Target, a Bacillota ribosomal protein of the L7Ae/L30e/S12e/Gadd45 family: MSLSKLKKASQTAIGVNESLKAVEEGAAKMVFIAQDADDHIVEPLKQKCNELQLDIKYVTTMKELGQAAGIEVNATSACIID

Starting antibody Fv: VH: EVQLVQSGAEVKKPGASVKVSCKASGYTFIYDHMHWVRQAPGQGLEWIGYINPGQGRTTYRRKFQGRVTMTADTSTSTVYMELSSLRSEDTAVYYCARFSYDDGEDPGFYWGQGTLVTVSS VL: DVQVTQSPSSLSASVGDRVTITCRSSQSSRDSGIIIDNYWYLHKPGKAPQLLIYEDSNRASGVPDRFSGSGSGTDFTLTISSLQPEDFATYYCQQDYDSTYTFGQGTKVEIK

Co-folded model of the target and the binder:
Amino acid sequence: MSLSKLKKASQTAIGVNESLKAVEEGAAKMVFIAQDADDHIVEPLKQKCNELQLDIKYVTTMKELGQAAGIEVNATSACIID
Amino acid sequence: EVQLVQSGAEVKKPGASVKVSCKASGYTFIYDHMHWVRQAPGQGLEWIGYINPGQGRTTYRRKFQGRVTMTADTSTSTVYMELSSLRSEDTAVYYCARFSYDDGEDPGFYWGQGTLVTVSS
Amino acid sequence: DVQVTQSPSSLSASVGDRVTITCRSSQSSRDSGIIIDNYWYLHKPGKAPQLLIYEDSNRASGVPDRFSGSGSGTDFTLTISSLQPEDFATYYCQQDYDSTYTFGQGTKVEIK
């Protein structure tokens, strides 16, 4: 439900590795992290967002995040690319 | 069972500061943003800004930049808003408002009871 | 900053009337890719605002079917299909734009 902007987005990066790459390149507009994701998986992304002062939007479950990103699998993170 | 309980009414003189508290319960405090919105007598709602309690990060409306400070205490699930250099036009009811991202709730603002701040000579 | 303009600022209506309120966001000329979520609230004196519509068109839990939201992009509409006595209130749109939140100036719906 609170994932409306992700569902409206035309381009996204899905998963921690792709999200981290987009954040490092300065391409990420919004970053979403699932609350039930394994902490050690998402921690590098959290740290980079904090370093660059990029706001994190938390999502209750990986299942919801995956569905909003338009994929058939769970997602640990996603971001919107401009 | 979600509750936002604000501190009581305040009367201040021009030039003073006020600090309003908002204690949250019934949800995971660090995952939702806490906003402050005010309404002056006879006026509409005015967004002030928010704090992300998990990061300690704040965003303020430009009008309030330099006069407002928001902080969060995760150990007590309490957010504070301090407004400095008070003027008579700052007289308003100040609301804390949680913007819900929780799957079990409709997205949007869920409001505290409001705190009247009166600024008068 | 993004400006949010409601129209009309006030209206007079009778019980049973269809009421339409619009909410338009100004867009910065530098960002044509703006993603806006629109919300509608009902506000009565002495009470906190009540959520009616979230994320453009979704009716909040417990809100009667006579309330509907529509629109996308920068233009959004609240429709009350058949106004009831309890619906005389002030209505606010609120927009979520790039971590900035802005309320419209409000629309007062009064009894005719």
């Amino acid at each position: 439900m609170s994932l409306s902007k992700l569902k409206k987005a035309s381009q996204t990066a899905i998963g921690v590795n792709e999200s981290l790459k987009a954040v490092e390149e300065g391409a990420a507009k919004m970053v979403f992290i699932a609350q039930d994701a394994d902490d050690h998986i998402v921690e590098p992304l959290k740290q980079k967002c904090n370093e660059l002062q990029l706001d994190i939007k938390y999502v209750t479950t990986m299942k919801e995040l995956g569905q909003a990103a338009g994929i058939e699998v769970n997602a640990t993170s996603a971001c919107i690319i401009d | 069972e979600v509750q936002l309980v604000q501190s009581g009414a305040e009367v201040k003189k021009p030039g003073a500061s006020v600090k309003v508290s908002c204690k949250a319960s019934g949800y995971t405090f660090i995952y939702d943003h806490m906003h402050w919105v005010r309404q002056a007598p006879g006026q509409g709602l005015e967004w002030i800004g928010y704090i992300n309690p998990g990061q300690g990060r704040t965003t303020y409306r430009r009008k309030f930049q330099g006069r407002v400070t928001m902080t969060a205490d995760t150990s007590t699930s309490t957010v504070y808003m301090e407004l400095s250099s008070l003027r008579s036009e700052d007289t308003a009811v100040y609301y804390c408002a949680r913007f819900s991202y929780d799957d079990g709730e409709d997205p949007g603002f869920y409001w505290g009871q409001g705190t009247l701040v009166t600024v008068s000579s | 900053d993004v400006q949010v303009t409601q129209s009309p600022s006030s209206l007079s209506a009778s019980v049973g009337d269809r009421v339409t309120i619009t909410c338009r966001s100004s867009q910065s000329s530098r960002d044509s890719g703006i993603i806006i979520d629109n919300y509608w609230y009902l506000h009565k004196p002495g009470k906190a605002p009540q959520l009616l519509i979230y994320e453009d068109s979704n009716r909040a839990s417990g809100v009667p079917d006579r309330f509907s939201g529509s629109g996308s992009g920068t233009d959004f509409t609240l429709t009350i299909s058949s106004l009831q006595p309890e619906d005389f209130a002030t209505y606010y749109c609120q927009q979520d734009y790039d971590s900035t939140y802005t309320f419209g100036q409000g629309t007062k719906v009064e009894i005719k």

Binder residues carry H: for the heavy chain or L: for the light chain, and target residues have no prefix. Numbering is sequential along each chain, without an antibody scheme.

The light chain meets the target's N-terminal helix around Ser4, Lys5 and Lys8. CDR-H2 lies along Asn50 and the loop from Gln53 to Ile56, CDR-H1 reaches Gln35 and Tyr58, and CDR-H3 touches Ser2 and Glu64. All structures and outcomes here come from computation, and none from experiment. Each variant builds on the running best, initially the starting Fv, and is compared with it.

Could H:Q55D + H:S100V cost the binder some of its grip? H:Gln55 hydrogen-bonds to Asn50 and the Ile56 backbone, while H:Ser100 has no lasting contact.

Yes, the predicted grip loosens. The complex cannot be modelled reliably, but an aspartate cannot donate the amide's hydrogen bonds and may be repelled by the target's Asp55.

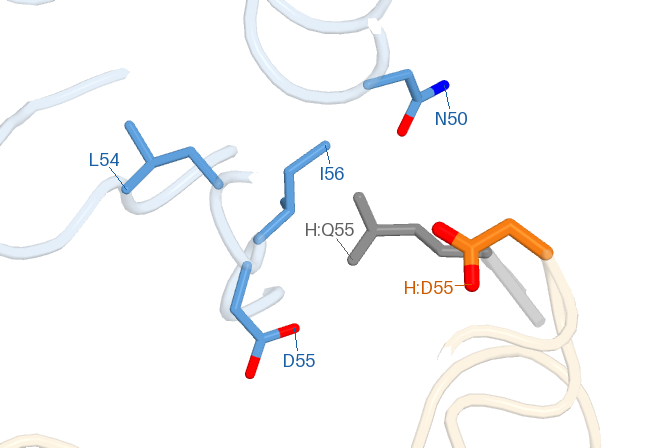
H:Q55D overlaid on the earlier pose, with the old side chain gray, the new one orange, and target residues including Asn50, Asp55 and Ile56 blue. In every panel, a dashed line is a polar contact in that particular model; some don't hold up in repeat predictions, and the text doesn't count them.

Does H:R57L + L:D37G + L:D96T improve binding? H:Arg57 hydrogen-bonds to the Gln53 backbone. L:Asp37 bonds to Ser4 and forms salt bridges with Lys5 and Lys8, and L:Asp96 also holds Lys5.

No, predicted binding is far worse. No dependable pose emerges. Removing two carboxylates beside two lysines is a plausible cause, though the three changes cannot be separated.

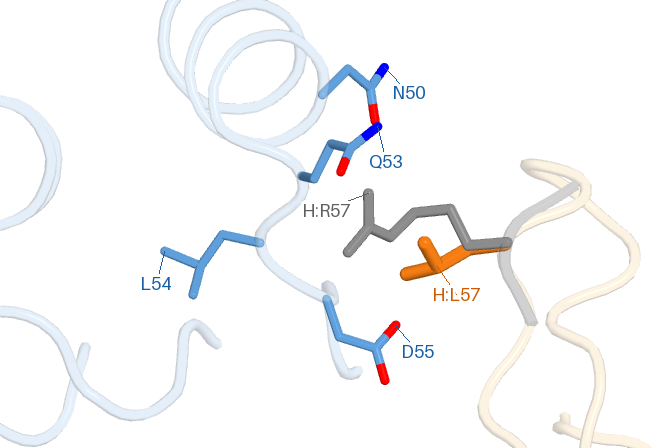
H:R57L overlaid on the earlier pose beside Gln53, Leu54 and Asp55.

Would you expect H:H33R + L:I35M to push affinity up or down? H:His33 grazes Asp55, Ile56 and Lys57. L:Ile35 rests against Lys5, Lys8 and Ala9, with a backbone hydrogen bond to Lys5.

Neither direction, the prediction suggests. H:Arg33 gains a salt bridge with Asp55 but sits near the positive Lys57, so the effects may cancel. L:Met35 keeps the backbone bond and the Lys8 contact.

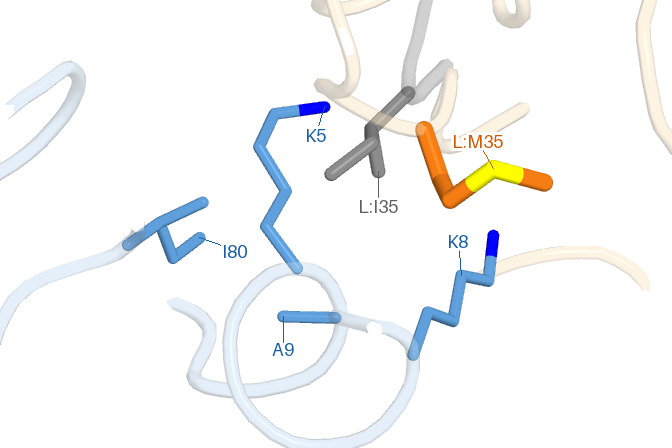
L:I35M beside Lys5, Lys8 and Ala9.

Should I prioritize H:R57F when choosing which binders to make? The CDR-H2 arginine donates a hydrogen bond to the Gln53 backbone.

Yes, predicted binding rises sharply, and this becomes the running best. H:Phe57 lies against Gln53 and Asp55. Elsewhere, H:His33 settles onto Asp55, L:Asp98 pairs with Lys29, and H:Asp103 leaves Glu64. A flat ring probably covers this loop better than a flexible, charged chain.

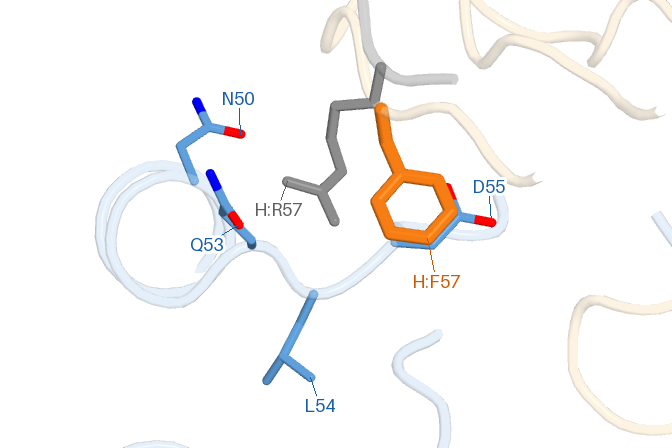
H:R57F beside Gln53, Leu54 and Asp55.

Could H:D32R weaken the binder's hold? H:Asp32, in CDR-H1, only brushes Met1.

Yes, the predicted hold is far weaker, and the binder's placement becomes uncertain. So faint a contact does not explain the loss. Reversing the charge may disturb the loop or repel the target's positive groups.

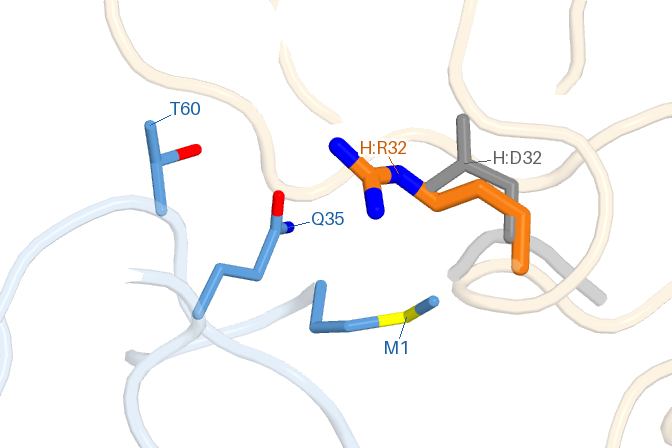
H:D32R overlaid on the earlier pose near Met1, Gln35 and Thr60.

Does H:D102L + L:G33N strengthen binding? H:Asp102 hydrogen-bonds to the Met1 backbone, and the L:Gly33 backbone bonds to Lys29.

No, it is predicted to be roughly neutral. H:Leu102 makes no consistent contact, so the aspartate's bond seems dispensable. L:Asn33 keeps the Lys29 bond, as a backbone interaction often allows.

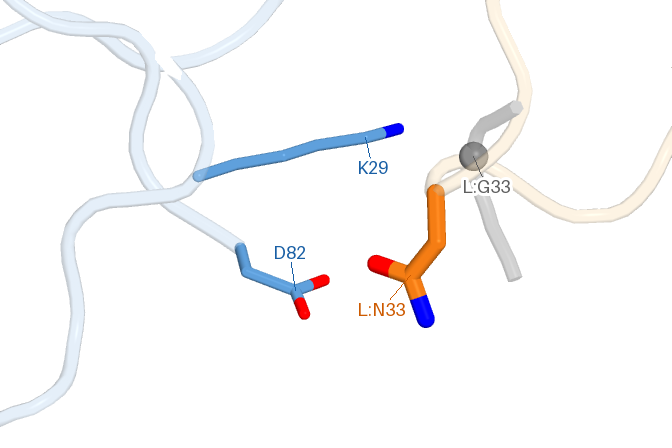
L:G33N beside Lys29 and Asp82.

Which way does H:D32G + L:D37N + L:Y97F move affinity? H:Asp32 and L:Tyr97 lightly touch Met1 and Lys5 respectively, while L:Asp37 engages Ser4, Lys5 and Lys8.

Far down, by prediction, with no trustworthy structure to inspect. Neutral asparagine cannot form the lysine salt bridges, which may matter. However, H:Asp32 has already proved sensitive and could share the responsibility.

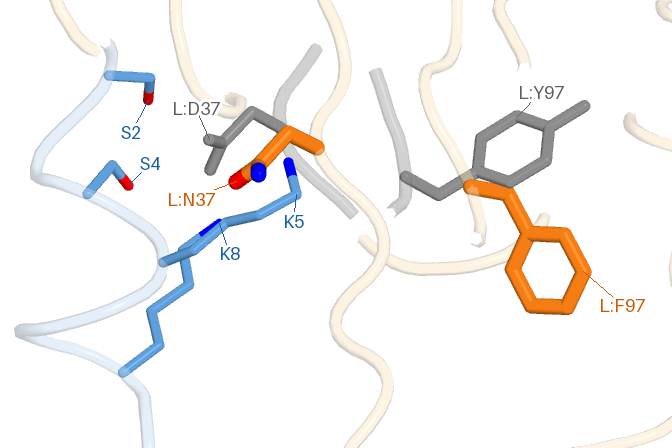
L:D37N + L:Y97F overlaid on the earlier pose beside Ser4, Lys5 and Lys8.

Does H:N52F + L:Y97Q deserve priority? H:Asn52 hydrogen-bonds to Asp55 and the Ile56 backbone, whereas L:Tyr97 just reaches Lys5.

No, predicted binding falls steeply, and the pose is unresolved. A bulky, nonpolar ring may not fit where the small amide meets the target loop, although the light-chain change could contribute.

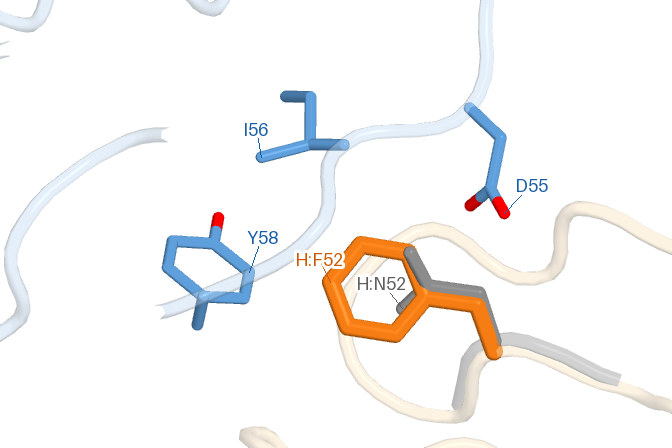
H:N52F overlaid on the earlier pose beside Asp55, Ile56 and Tyr58.

Could H:Y31W + L:I36L loosen the grip? H:Tyr31 packs against Gln35 and Tyr58, and the L:Ile36 backbone bonds to Lys8.

Yes, the computed grip loosens. Both replacements keep those interactions, and the light chain even adds packing at Ser2 and Lys5, so the contacts leave this loss unexplained.

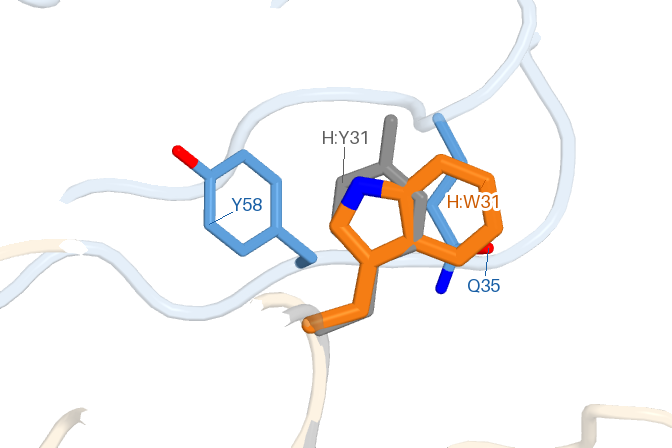
H:Y31W beside Gln35 and Tyr58.

Does H:Q55L + L:Y97L + L:S99K improve binding? H:Gln55 now bonds to Asn50 and the backbones of Leu54 and Ile56. L:Tyr97 skims Lys5, and L:Ser99 skims Met30, Asp55 and Lys57.

No, modelled binding worsens. H:Leu55 still touches Ile56 but loses the hydrogen bonds, L:Leu97 stays peripheral, and L:Lys99 finds no stable partner. Packing around Asp55 thins, and L:Asp98 switches from Lys29 to Lys5. The missing amide is a likely contributor.

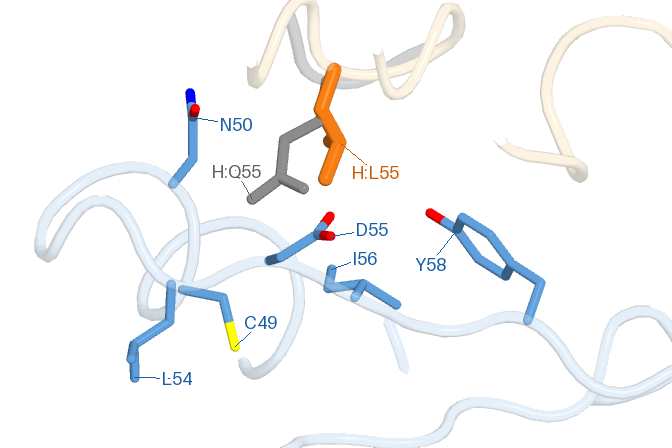
H:Q55L beside Asn50, Leu54, Asp55 and Ile56.

In your view, does H:Y101E + L:Y97L push affinity up or down? H:Tyr101, in CDR-H3, rests on Met1, and L:Tyr97 scarcely meets Lys5.

Up, as computed, and both changes enter the running best. H:Glu101 hydrogen-bonds to the side chain and backbone of Ser2, and its own backbone bonds to Thr60. H:Asp103 now meets Thr60 and Glu64, while L:Leu97 remains marginal. A carboxylate suits the exposed backbone NH groups at the start of a helix, which may explain the gain, though neither change is tested alone.

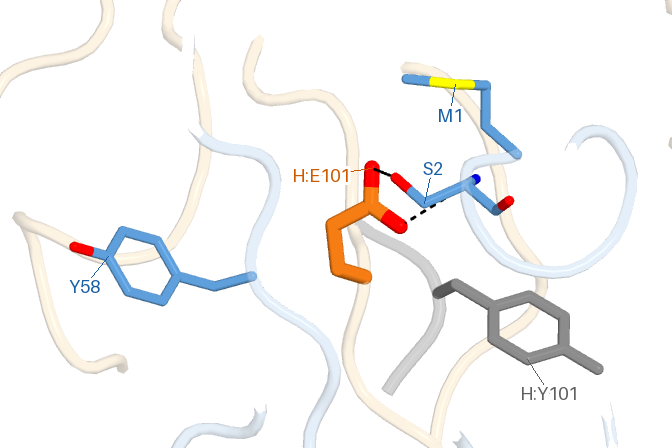
H:Y101E beside Met1, Ser2 and Tyr58.

Should I prioritize H:Y31L + L:G33Y + L:E55F? H:Tyr31 covers Gln35 and Tyr58, the L:Gly33 backbone bonds to Lys29, and L:Glu55 bonds to the Met1 backbone while touching Ser4.

No, expected binding falls. H:Leu31 keeps both neighbours, but L:Tyr33 loses the Lys29 bond, and L:Phe55 offers only packing against Ser2 and Ser4. The lost polar interactions may outweigh what the rings add.

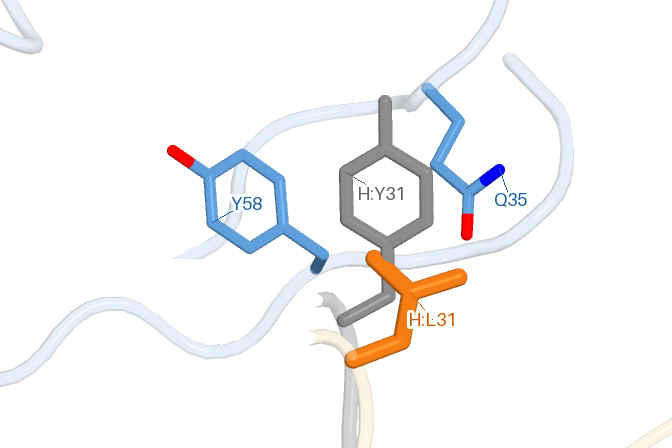
H:Y31L beside Gln35 and Tyr58.

Could H:M34D + H:N52Q + L:S99T cost some grip? H:Met34 has no regular target partner, H:Asn52 bonds to Asp55 and Ile56, and L:Ser99 now bonds to Lys57.

No, the predicted grip stays about as before. H:Gln52 only grazes the target, and neither of the other new residues engages it steadily. The H:Asn52 bonds thus seem expendable, suggesting that any harm from phenylalanine there comes from its bulk or nonpolar character.

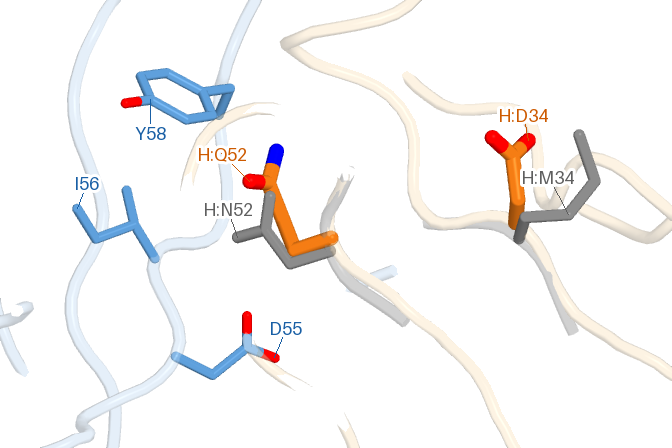
H:N52Q + H:M34D with Asp55, Ile56 and Tyr58.

Does H:Y31N + L:S32W + L:I35Q help binding? H:Tyr31 lies on Gln35 and Tyr58, L:Ser32 has no persistent contact, and L:Ile35 spans Lys5, Lys8 and Ala9.

No, predicted binding is much worse. H:Asn31 trades its packing for a bond to Gln35, L:Trp32 brushes Asp82, and L:Gln35 keeps the Lys5 backbone bond but packs only against Lys8. Heavy-chain contacts with Asp55 and Ile56 also erode. Making two packing residues small or polar is a possible cause.

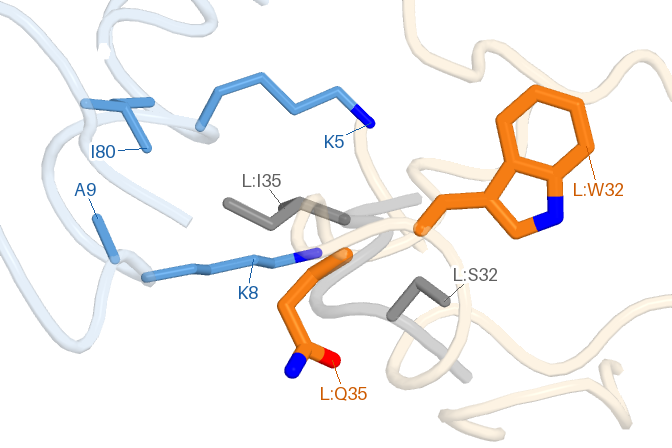
L:I35Q + L:S32W with Lys5, Lys8 and Ala9.

Would L:I35L alone send affinity up or down? The CDR-L1 isoleucine sits against Lys5, Lys8 and Ala9.

Neither, it seems from the prediction. Like methionine, leucine keeps the backbone bond to Lys5 and the packing against Lys8, although L:Glu55 loses its Met1 bond. The exact shape of this hydrophobic side chain appears to matter little.

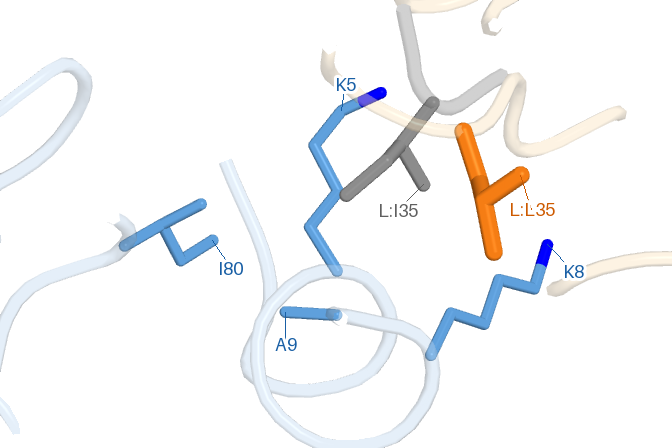
L:I35L beside Lys5, Lys8 and Ala9.

Is H:D102S worth prioritizing? In the running best, H:Asp102 makes only glancing contact with Thr60.

Not particularly, since computed binding is essentially unchanged. Serine touches Thr60 just as lightly, and H:Asp103 slips off Glu64. Together with the earlier leucine, this suggests a tolerant position.

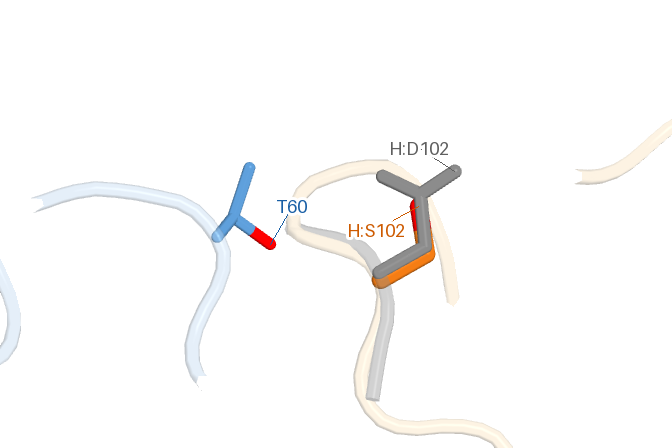
H:D102S beside Thr60.

Could H:Q55D + L:S57D + L:L97Y weaken the hold? H:Gln55 bonds to Asn50, Leu54 and Ile56, L:Ser57 lacks a steady partner, and L:Leu97 grazes Lys5.

Yes, the modelled hold weakens. H:Asp55 loses those bonds and faces the like charge of the target's Asp55, while both light-chain positions stay peripheral. Every variant replacing this glutamine fares worse, which implicates the amide, although each carries other changes.

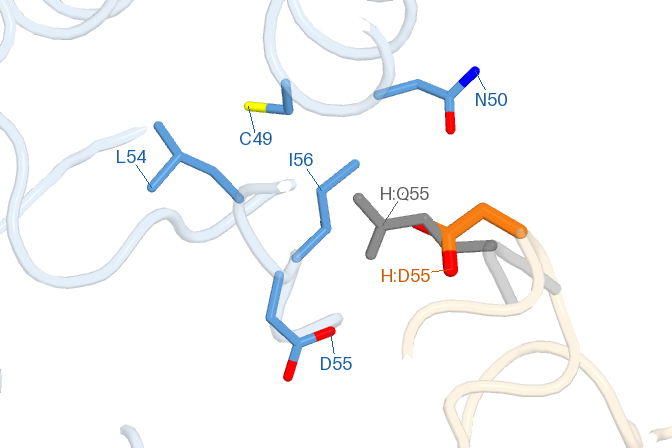
H:Q55D beside Asn50, Leu54, Asp55 and Ile56.

Does H:F99G + H:D102S + H:D103P improve binding? Within CDR-H3, H:Phe99 rests on Met1, H:Asp102 skims Thr60, and H:Asp103 presses against Thr60 and the similarly charged Glu64.

Yes, predicted binding improves, and all three changes join the running best. H:Pro103 keeps both contacts without the charge, and H:Ser102 still skims Thr60. H:Gly99 hardly reaches Met1, but H:Phe109 now packs there, and H:Glu101 adds a bond to the Leu3 backbone. Relief of repulsion and a reshaped loop are both plausible. H:D102S alone is neutral, but the other two changes are not separated.

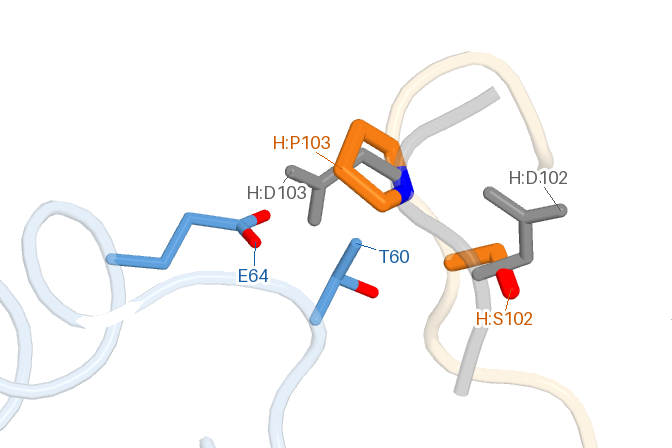
H:D103P + H:D102S beside Thr60 and Glu64.

The overall best carries H:R57F + H:F99G + H:Y101E + H:D102S + H:D103P + L:Y97L. It has a confidently modelled interface and is predicted to bind far better than the start.

Its sequence: VH: EVQLVQSGAEVKKPGASVKVSCKASGYTFIYDHMHWVRQAPGQGLEWIGYINPGQGFTTYRRKFQGRVTMTADTSTSTVYMELSSLRSEDTAVYYCARGSESPGEDPGFYWGQGTLVTVSS VL: DVQVTQSPSSLSASVGDRVTITCRSSQSSRDSGIIIDNYWYLHKPGKAPQLLIYEDSNRASGVPDRFSGSGSGTDFTLTISSLQPEDFATYYCQQDLDSTYTFGQGTKVEIK

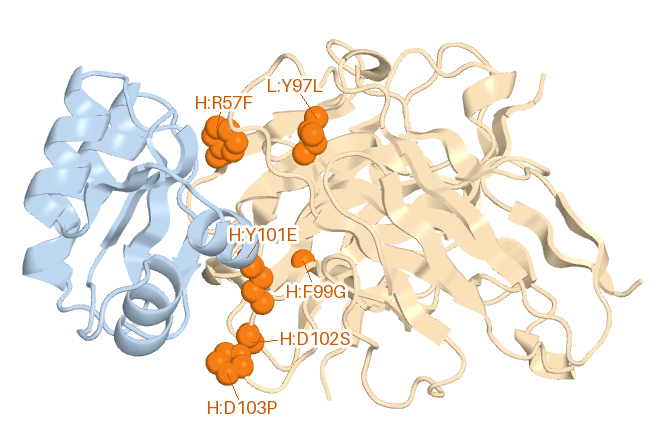
The final complex, with the target pale blue, the binder pale orange, and side chains that differ from the start as orange spheres.

Against this target, the predictions favor acidic side chains around the N-terminal helix. H:Glu101 meets the backbone at its start, L:Glu55 bonds to Met1, and L:Asp37, L:Asp56 and L:Asp96 hold Lys5 and Lys8 between them. At the Gln53 to Ile56 loop, they favor the aromatic H:Phe57, the only gain traced to a single change, beside the hydrogen-bonding H:Gln55 and a compact amide at H:52. They also favor keeping H:Tyr31 against Gln35 and Tyr58, a hydrophobic residue at L:35, and probably an uncharged one such as H:Pro103 beside Glu64. Position H:102 allows some freedom.

The predictions argue against arginine at H:32. With less certainty, because the changes come in combination, they also discourage an acid or a hydrophobic chain at H:55, a large ring at H:52, and removing the light-chain carboxylates that face the helix.